Substitutions in a minibinder against a lupin TF-B3 domain-containing protein

The target, from a TF-B3 domain-containing protein of Lupinus angustifolius: MERIRELNGSDVKFLMHKKLCSSDLSKNNNRLSMPKSKIECEFLTEDEHEKLNERKEDSRRGLVGMEITVVDPYLREYKITFKKWEMKKNPEDDDMKGVIYNLVTNWHNIVNDNEFQINQQLDIWSFRVDGKLYLLLNHV

The starting minibinder, 90 residues long: GEKLIPITETYELTGLEGKTLEDAARVVLKLLGPDALQAYDEQDNIVIIYTKESEDSSEHFDITLTQDKEGKFTIRMPKDIEFPEELLRQ

Here is the predicted structure of the unmutated complex.
């Protein structure tokens, strides 16, 4: 990918095709959902998995997440919190039914800057710069 | 052209008087069926994720359930999700 080489990126992986739904564009939600079930490759290190499993000090349910850089289709860079949501049918059981990764905190700024629309399709790639996780959002 | 109707609505959720927020969420999860699962956000709020599958995509919708100081439940969800209308007040 020429764009990733311009950013000095390595370890390039295609993660998913993402069709933006109404919940991805909601200002109140302020998140892009990336269901783990739609990501066909492993793109996180063991240390990053451990970071995503860290809980807030005063919470047994909320996960802290980690800061990453997201690059939009025009190569603008944003600092964004990357979080894991563990989904359960019965919260009292430890039987996790699924995982969603979310881009939170500054997601709606990316939406506004790009004027993203419902049903718009993006390809999401991951890469590394100095060992740090970056995501690229690219137009289809 | 006509503007799109807002895709989420906020309702008072009735019929659950006396329940904790967690017990009310369990009722909502049951009513929404197998496509709804529970998660927690960074503020430890309950978020219900409703998944809508199609041939080439999977859409995840956030349904938020909150309770005020008087014990009144509020649910925020997309309009096109089927839910017993007798439990919803605007």
């Amino acid at each position: 990918m020429e764009r990733i080489r311009e950013l000095n990126g390595s370890d390039v992986k295609f993660l998913m095709h993402k069709k933006l739904c109404s919940s991805d564009l909601s200002k109140n939600n302020n998140r892009l959902s990336m269901p783990k079930s739609k990501i066909e490759c492993e793109f996180l290190t063991e240390d990053e998995h451990e970071k995503l499993n860290e809980r807030k000090e005063d919470s047994r349910r909320g996960l802290v997440g980690m800061e990453i850089t997201v690059v939009d289709p025009y190569l603008r860079e944003y600092k964004i919190t990357f979080k894991k949501w563990e989904m359960k049918k019965n919260p009292e059981d430890d039987d996790m039914k699924g995982v969603i990764y979310n881009l939170v905190t500054n997601w709606h700024n990316i939406v506004n800057d790009n004027e993203f629309q419902i049903n718009q399709q993006l390809d999401i790639w991951s890469f590394r710069v100095d060992g740090k996780l970056y995501l690229l959002l690219n137009h289809v | 052209g006509e503007k799109l109707i807002p895709i989420t609505e906020t309702y008072e959720l009735t019929g659950l008087e006396g329940k904790t927020l967690e017990d009310a969420a369990r009722v909502v999860l049951k009513l929404l069926g197998p496509d709804a699962l529970q998660a927690y956000d960074e503020q430890d709020n309950i978020v219900i994720i409703y998944t809508k599958e199609s041939e080439d995509s999977s859409e995840h919708f956030d349904i938020t359930l909150t309770q005020d100081k008087e014990g009144k439940f509020t649910i925020r969800m997309p309009k096109d999700i089927e839910f017993p209308e007798e439990l919803l007040r605007q």

The site included a target strand bearing K83, W85, M87 and K88, and the following loop with K89, P91 and E92. The binder's second strand ran beside this stretch and also reached target R61, while its other strands approached a polar patch around target S22, N29 and R31. All structures and outcomes here were computed, so they reflect predictions rather than measured affinities. Each trial changed the baseline, meaning the best design up to that point.

Trial 1 made the substitution E82->V in the binder's fifth strand, and the design was predicted to bind better. Neither side chain had a stable contact with the target, so the benefit was probably indirect. Elsewhere, binder I7 gained contact with target L25 and S26, and binder Y40 with target P91. V82 was carried forward.

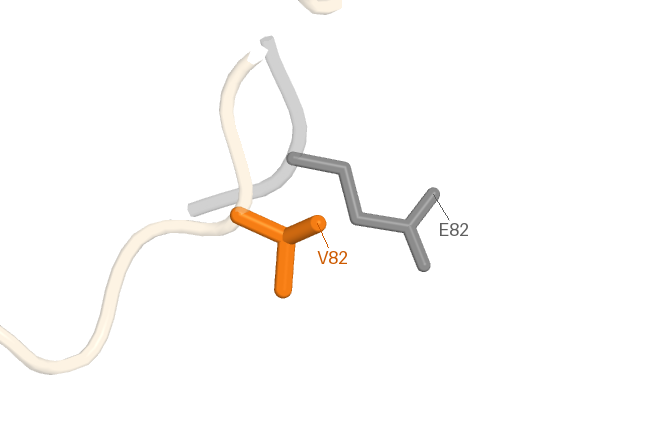
E82->V, with the old side chain in gray and the new in orange; target residues, blue in close-ups, are too distant to appear here. The close-ups each come from a single predicted structure, whose polar contacts are dashed; the text goes by what most predictions agree on, which may be fewer bonds.

Trial 2, L4->E in the first strand, was predicted to be harmless but no improvement. Leucine had only grazed target H108 and N112, whereas glutamate rested against target I118. The newly gained contacts of binder I7 and Y40 disappeared, perhaps cancelling any benefit, and the baseline kept L4.

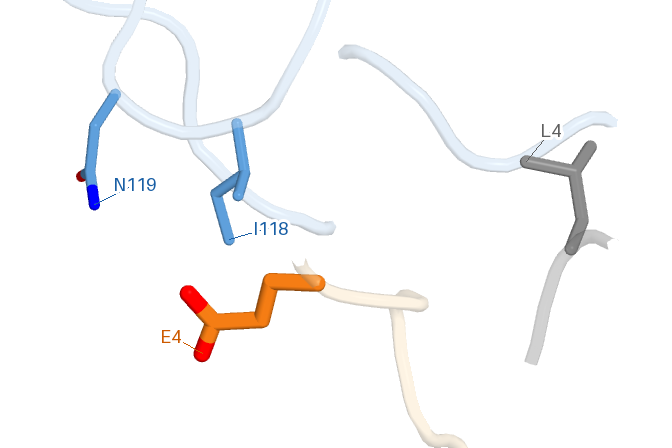
L4->E near target I118 and N119, with the old binder superimposed on the new pose.

In trial 3, Y40->A in the second strand made the design less likely to bind, by the model. Tyrosine had lain against target R61 and P91; alanine met target L63 instead, in a shifted pose. A methyl group probably could not replace the broad surface that an aromatic ring offers to arginine and proline. Y40 stayed.

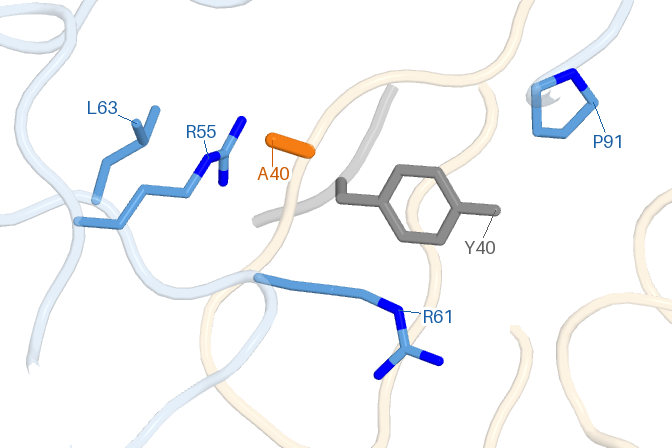
Y40->A with target R55, R61, L63 and P91.

Trial 4 introduced P78->M in the fifth strand, and the design was predicted to bind far better. Proline had scarcely reached target S22 and S23, while methionine settled against both and extended to S26. The pose shifted, bringing binder E2 and L4 to target K19, although binder I7 lost target L25 and S26. The longer, flexible side chain probably fitted this serine-rich surface more closely. M78 joined V82 in the baseline.

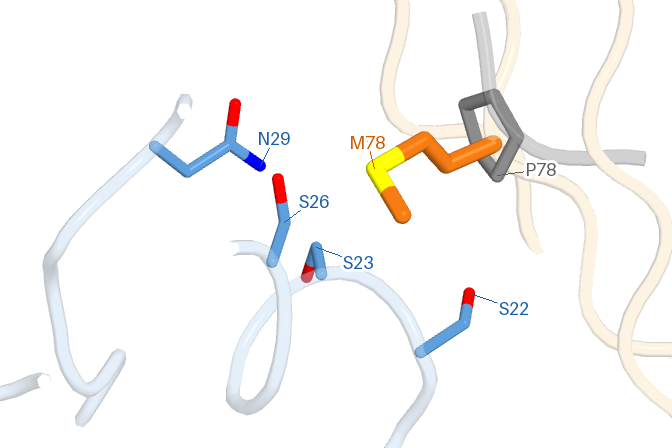
P78->M with target S22, S23, S26 and N29.

Trial 5, D80->E in the same strand, was predicted to destabilize the complex. Both acids touched target C21 and hydrogen-bonded to the side chain and backbone of target S22, but only aspartate also nestled against that serine. The extra methylene seemed to loosen a close fit, and D80 remained.

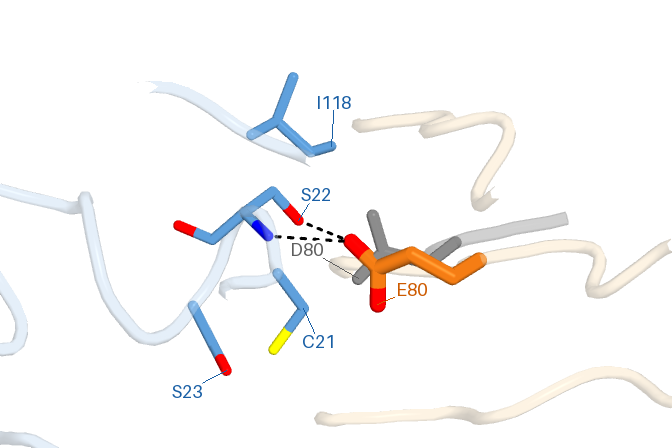
D80->E with target C21, S22, S23 and I118.

With L37->V in the second strand, the design in trial 6 was far less likely to bind, by the model. Leucine had sat among target M87, K88, K89 and K97, where methionine and the lysines' hydrocarbon stems offer a nonpolar surface. The variant could not be placed reliably and was dropped. Valine may have been too short for this patch.

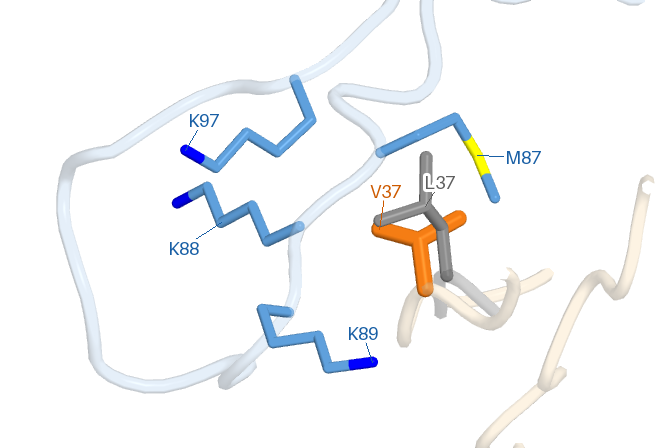
L37->V, superimposed on the earlier pose, with target M87, K88, K89 and K97.

Trial 7 tested L37->Q, which was predicted to be harmful. Glutamine kept contact with target M87 but lost the lysines. It has more reach than valine, but its polar amide probably suited the patch less well than leucine's hydrocarbon tip. The baseline was unchanged.

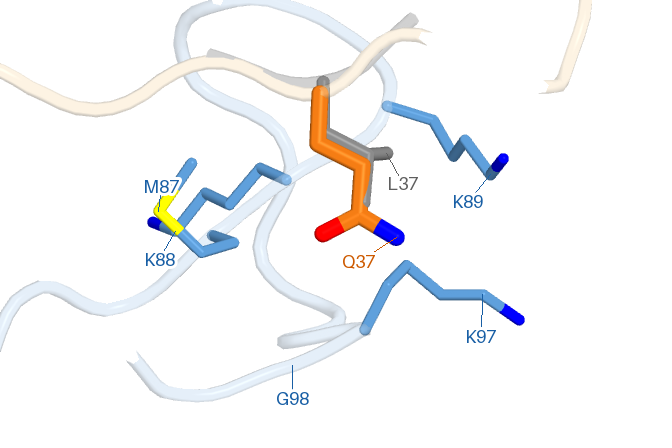
L37->Q with target M87, K88, K89, K97 and G98.

In trial 8, E42->Y in the loop after the second strand was predicted to destabilize the complex greatly. Glutamate had touched target V104 and formed a salt bridge with target K83. Tyrosine instead lay against target R61, with a hydrogen bond between their backbones. Binder D41 took over the salt bridge, apparently without making up the loss, and E42 was retained.

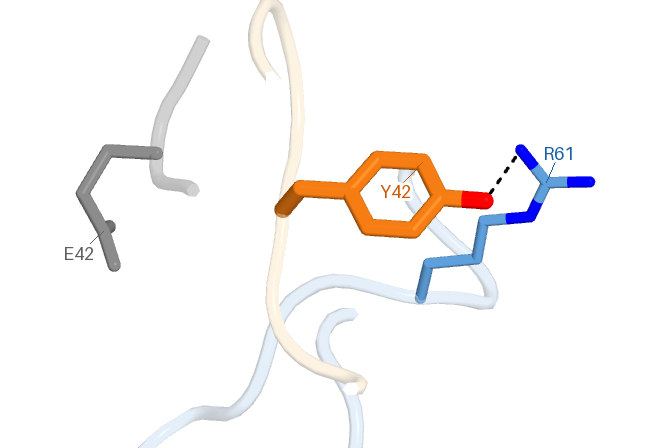
E42->Y beside target R61, with the old binder superimposed on the new pose.

Trial 9 placed D41->L in the second strand, and the design was predicted to bind much worse. Aspartate had rested against target W85. Although leucine might seem a natural partner for tryptophan, the variant had no dependable pose and was set aside. Aspartate's charge or compact shape may have mattered more than nonpolar contact.

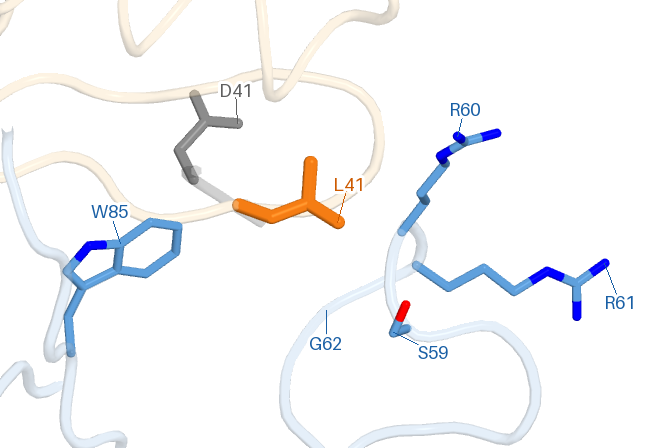
D41->L with target S59, R60, R61, G62 and W85.

E42->V, in trial 10, was predicted to be very harmful. The binder's position became uncertain, leaving no new contacts to interpret. Valine, like tyrosine, cannot form a salt bridge with target K83, so both results suggested a need for the acid, which stayed.

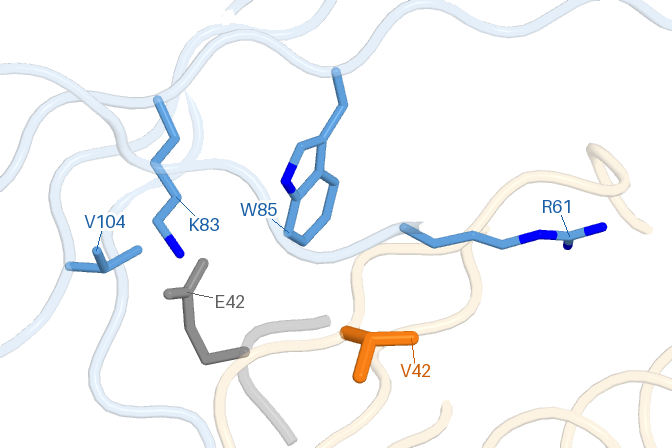
E42->V with target R61, K83, W85 and V104.

Trial 11, T66->S in the fourth strand, left predicted binding about the same. Neither residue engaged the target consistently, which probably explained why losing a methyl group mattered little. The baseline kept T66.

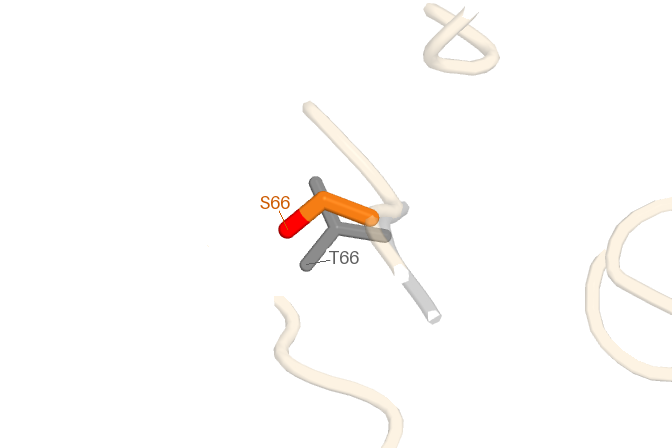
T66->S, with no target residue near enough to be shown.

Trial 12 made K3->H in the first strand and was predicted to be harmless. Histidine lay against target N119 as lysine had, suggesting that this contact did not require a full positive charge. With no gain, the substitution was not adopted.

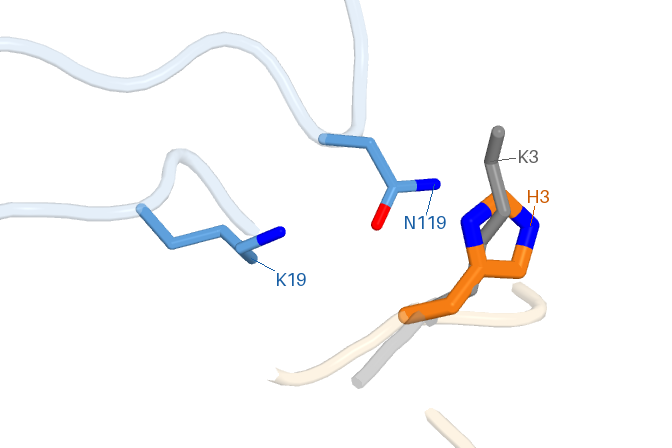
K3->H with target K19 and N119.

After L37->M in trial 13, the design was about as likely to bind as the baseline, by the model. Methionine kept target M87 and K97 but lost K88 and K89, while binder A25 and R26 gained contact with target P91. Taken with valine and glutamine, this suggested that the position needed both reach and nonpolar character. Leucine remained.

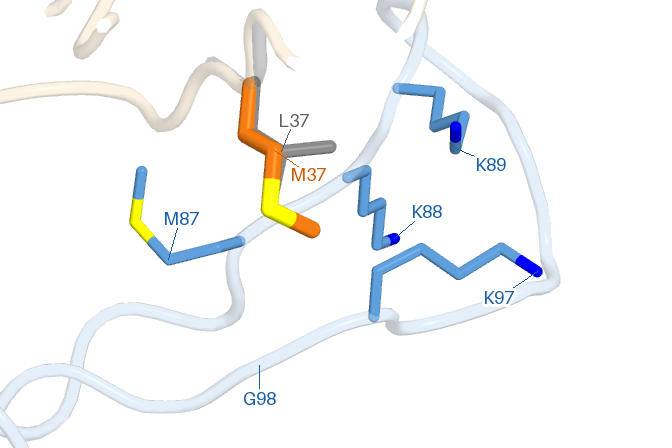
L37->M with target M87, K88, K89, K97 and G98.

Trial 14, Q38->P in the second strand, was predicted to destabilize the complex. Glutamine had paired backbone to backbone with target K88, hydrogen-bonded to the backbone of K89 and touched P91. In a shifted pose, proline met target M87, M96, K97 and G98 instead. Proline lacks a backbone amide hydrogen, which probably disrupted the original strand pairing. Q38 was kept.

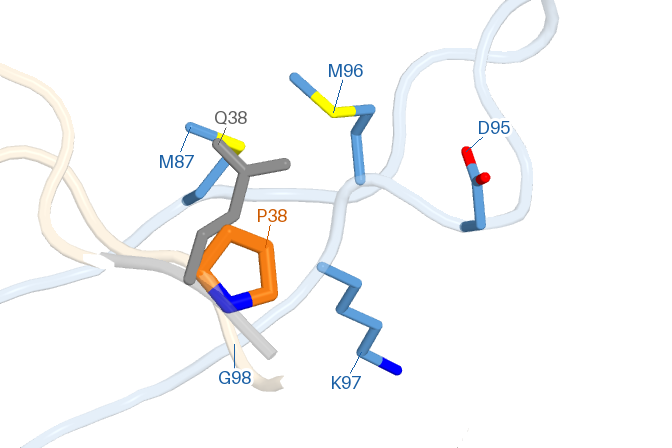
Q38->P with target M87, D95, M96, K97 and G98, the old binder superimposed on the new pose.

In trial 15, D41->Q made binding far less likely, by the model. Aspartate had adjoined target W85, but the glutamine variant yielded no trustworthy arrangement and was discarded. Polarity alone apparently could not replace the short, charged side chain.

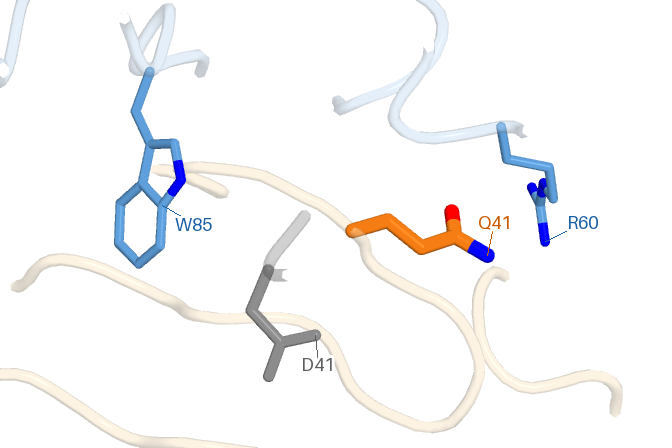
D41->Q, superimposed on the earlier pose, with target R60 and W85.

Trial 16 introduced P6->R in the first strand, and the design was predicted to bind worse. Both residues touched target I118, but binder E2 lost its hydrogen bond to target K19, and binder L4 left target K19 and C21. Proline, which stayed, may have held this end of the strand in a useful shape.

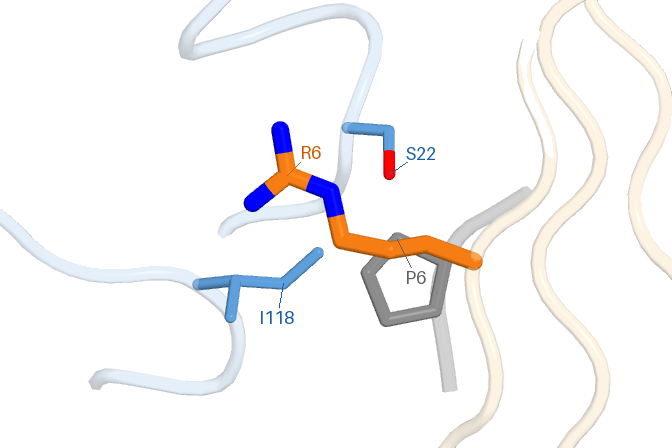
P6->R with target S22 and I118.

M78->L, in trial 17, was predicted to be harmful. Leucine preserved contact with target S22 and S23 but, like the original proline, missed S26. Methionine's longer, unbranched chain therefore seemed important, and it remained in the baseline.

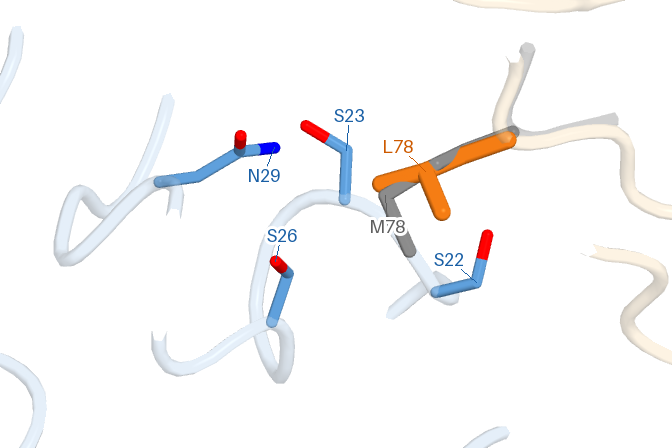
M78->L with target S22, S23, S26 and N29.

Trial 18 tested D41->Y, which was predicted to destabilize the complex severely. With a ring replacing the aspartate beside target W85, no reliable pose emerged, and D41 stayed. Leucine, glutamine and tyrosine are all bulkier than aspartate and uncharged, so these trials could not separate size from charge.

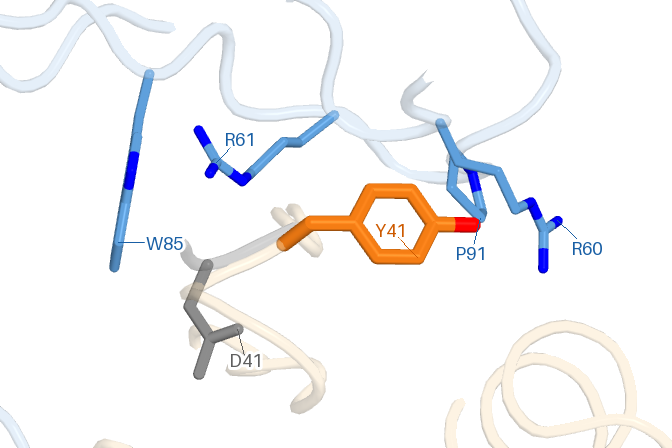
D41->Y, superimposed on the earlier pose, with target R60, R61, W85 and P91.

In trial 19, E22->T in the first helix gave a design predicted to bind far worse. Threonine touched target P91 just as glutamate had, and binder L4 lost contact with target K19. These small differences did not explain so large an effect. E22 was retained.

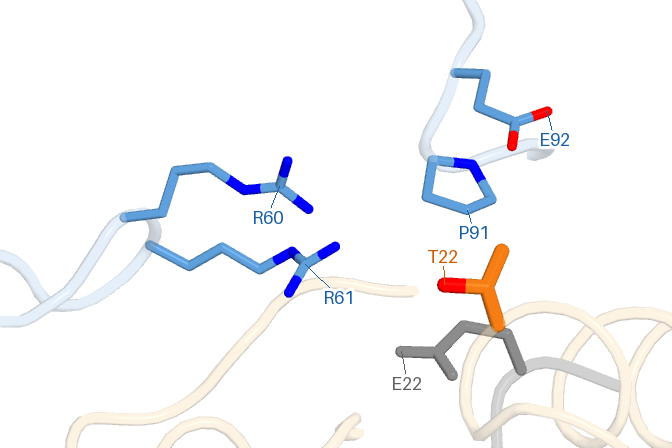
E22->T with target R60, R61, P91 and E92.

The best design carried E82->V and P78->M. It was predicted to bind far better than the start, with a confidently modelled interface.

Its sequence: GEKLIPITETYELTGLEGKTLEDAARVVLKLLGPDALQAYDEQDNIVIIYTKESEDSSEHFDITLTQDKEGKFTIRMMKDIVFPEELLRQ

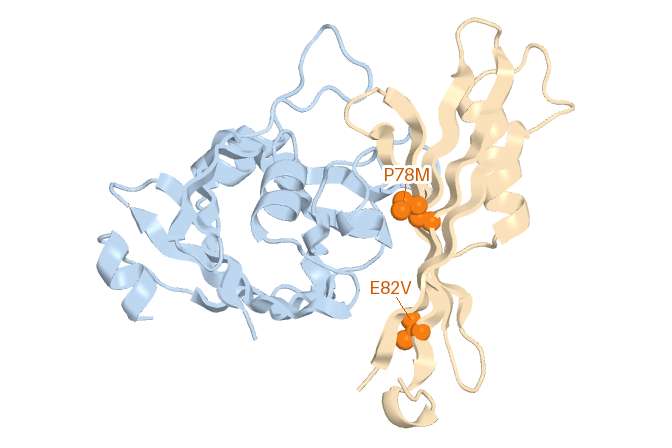
The whole final complex, with the target in pale blue, the binder in pale orange and the substituted side chains, V82 and M78, as orange spheres.

For this target, the predictions favored a binder whose second strand paired with target K88 through the backbone at position 38. Around it, they favored leucine or methionine at 37 against target M87 and K97, tyrosine at 40 against target R61, aspartate at 41 beside target W85, and glutamate at 42 for the salt bridge to target K83. At the polar patch, they preferred methionine at 78, spanning target S22, S23 and S26, and the shorter acid, aspartate, at 80. Binder V82, P6 and E22 were also preferred, for less evident reasons, while positions 3 and 66 tolerated the substitutions tried. The predictions argued against a short or polar side chain at 37, proline at 38, trimming the ring at 40, uncharged replacements at 41 or 42, and less reach at 78.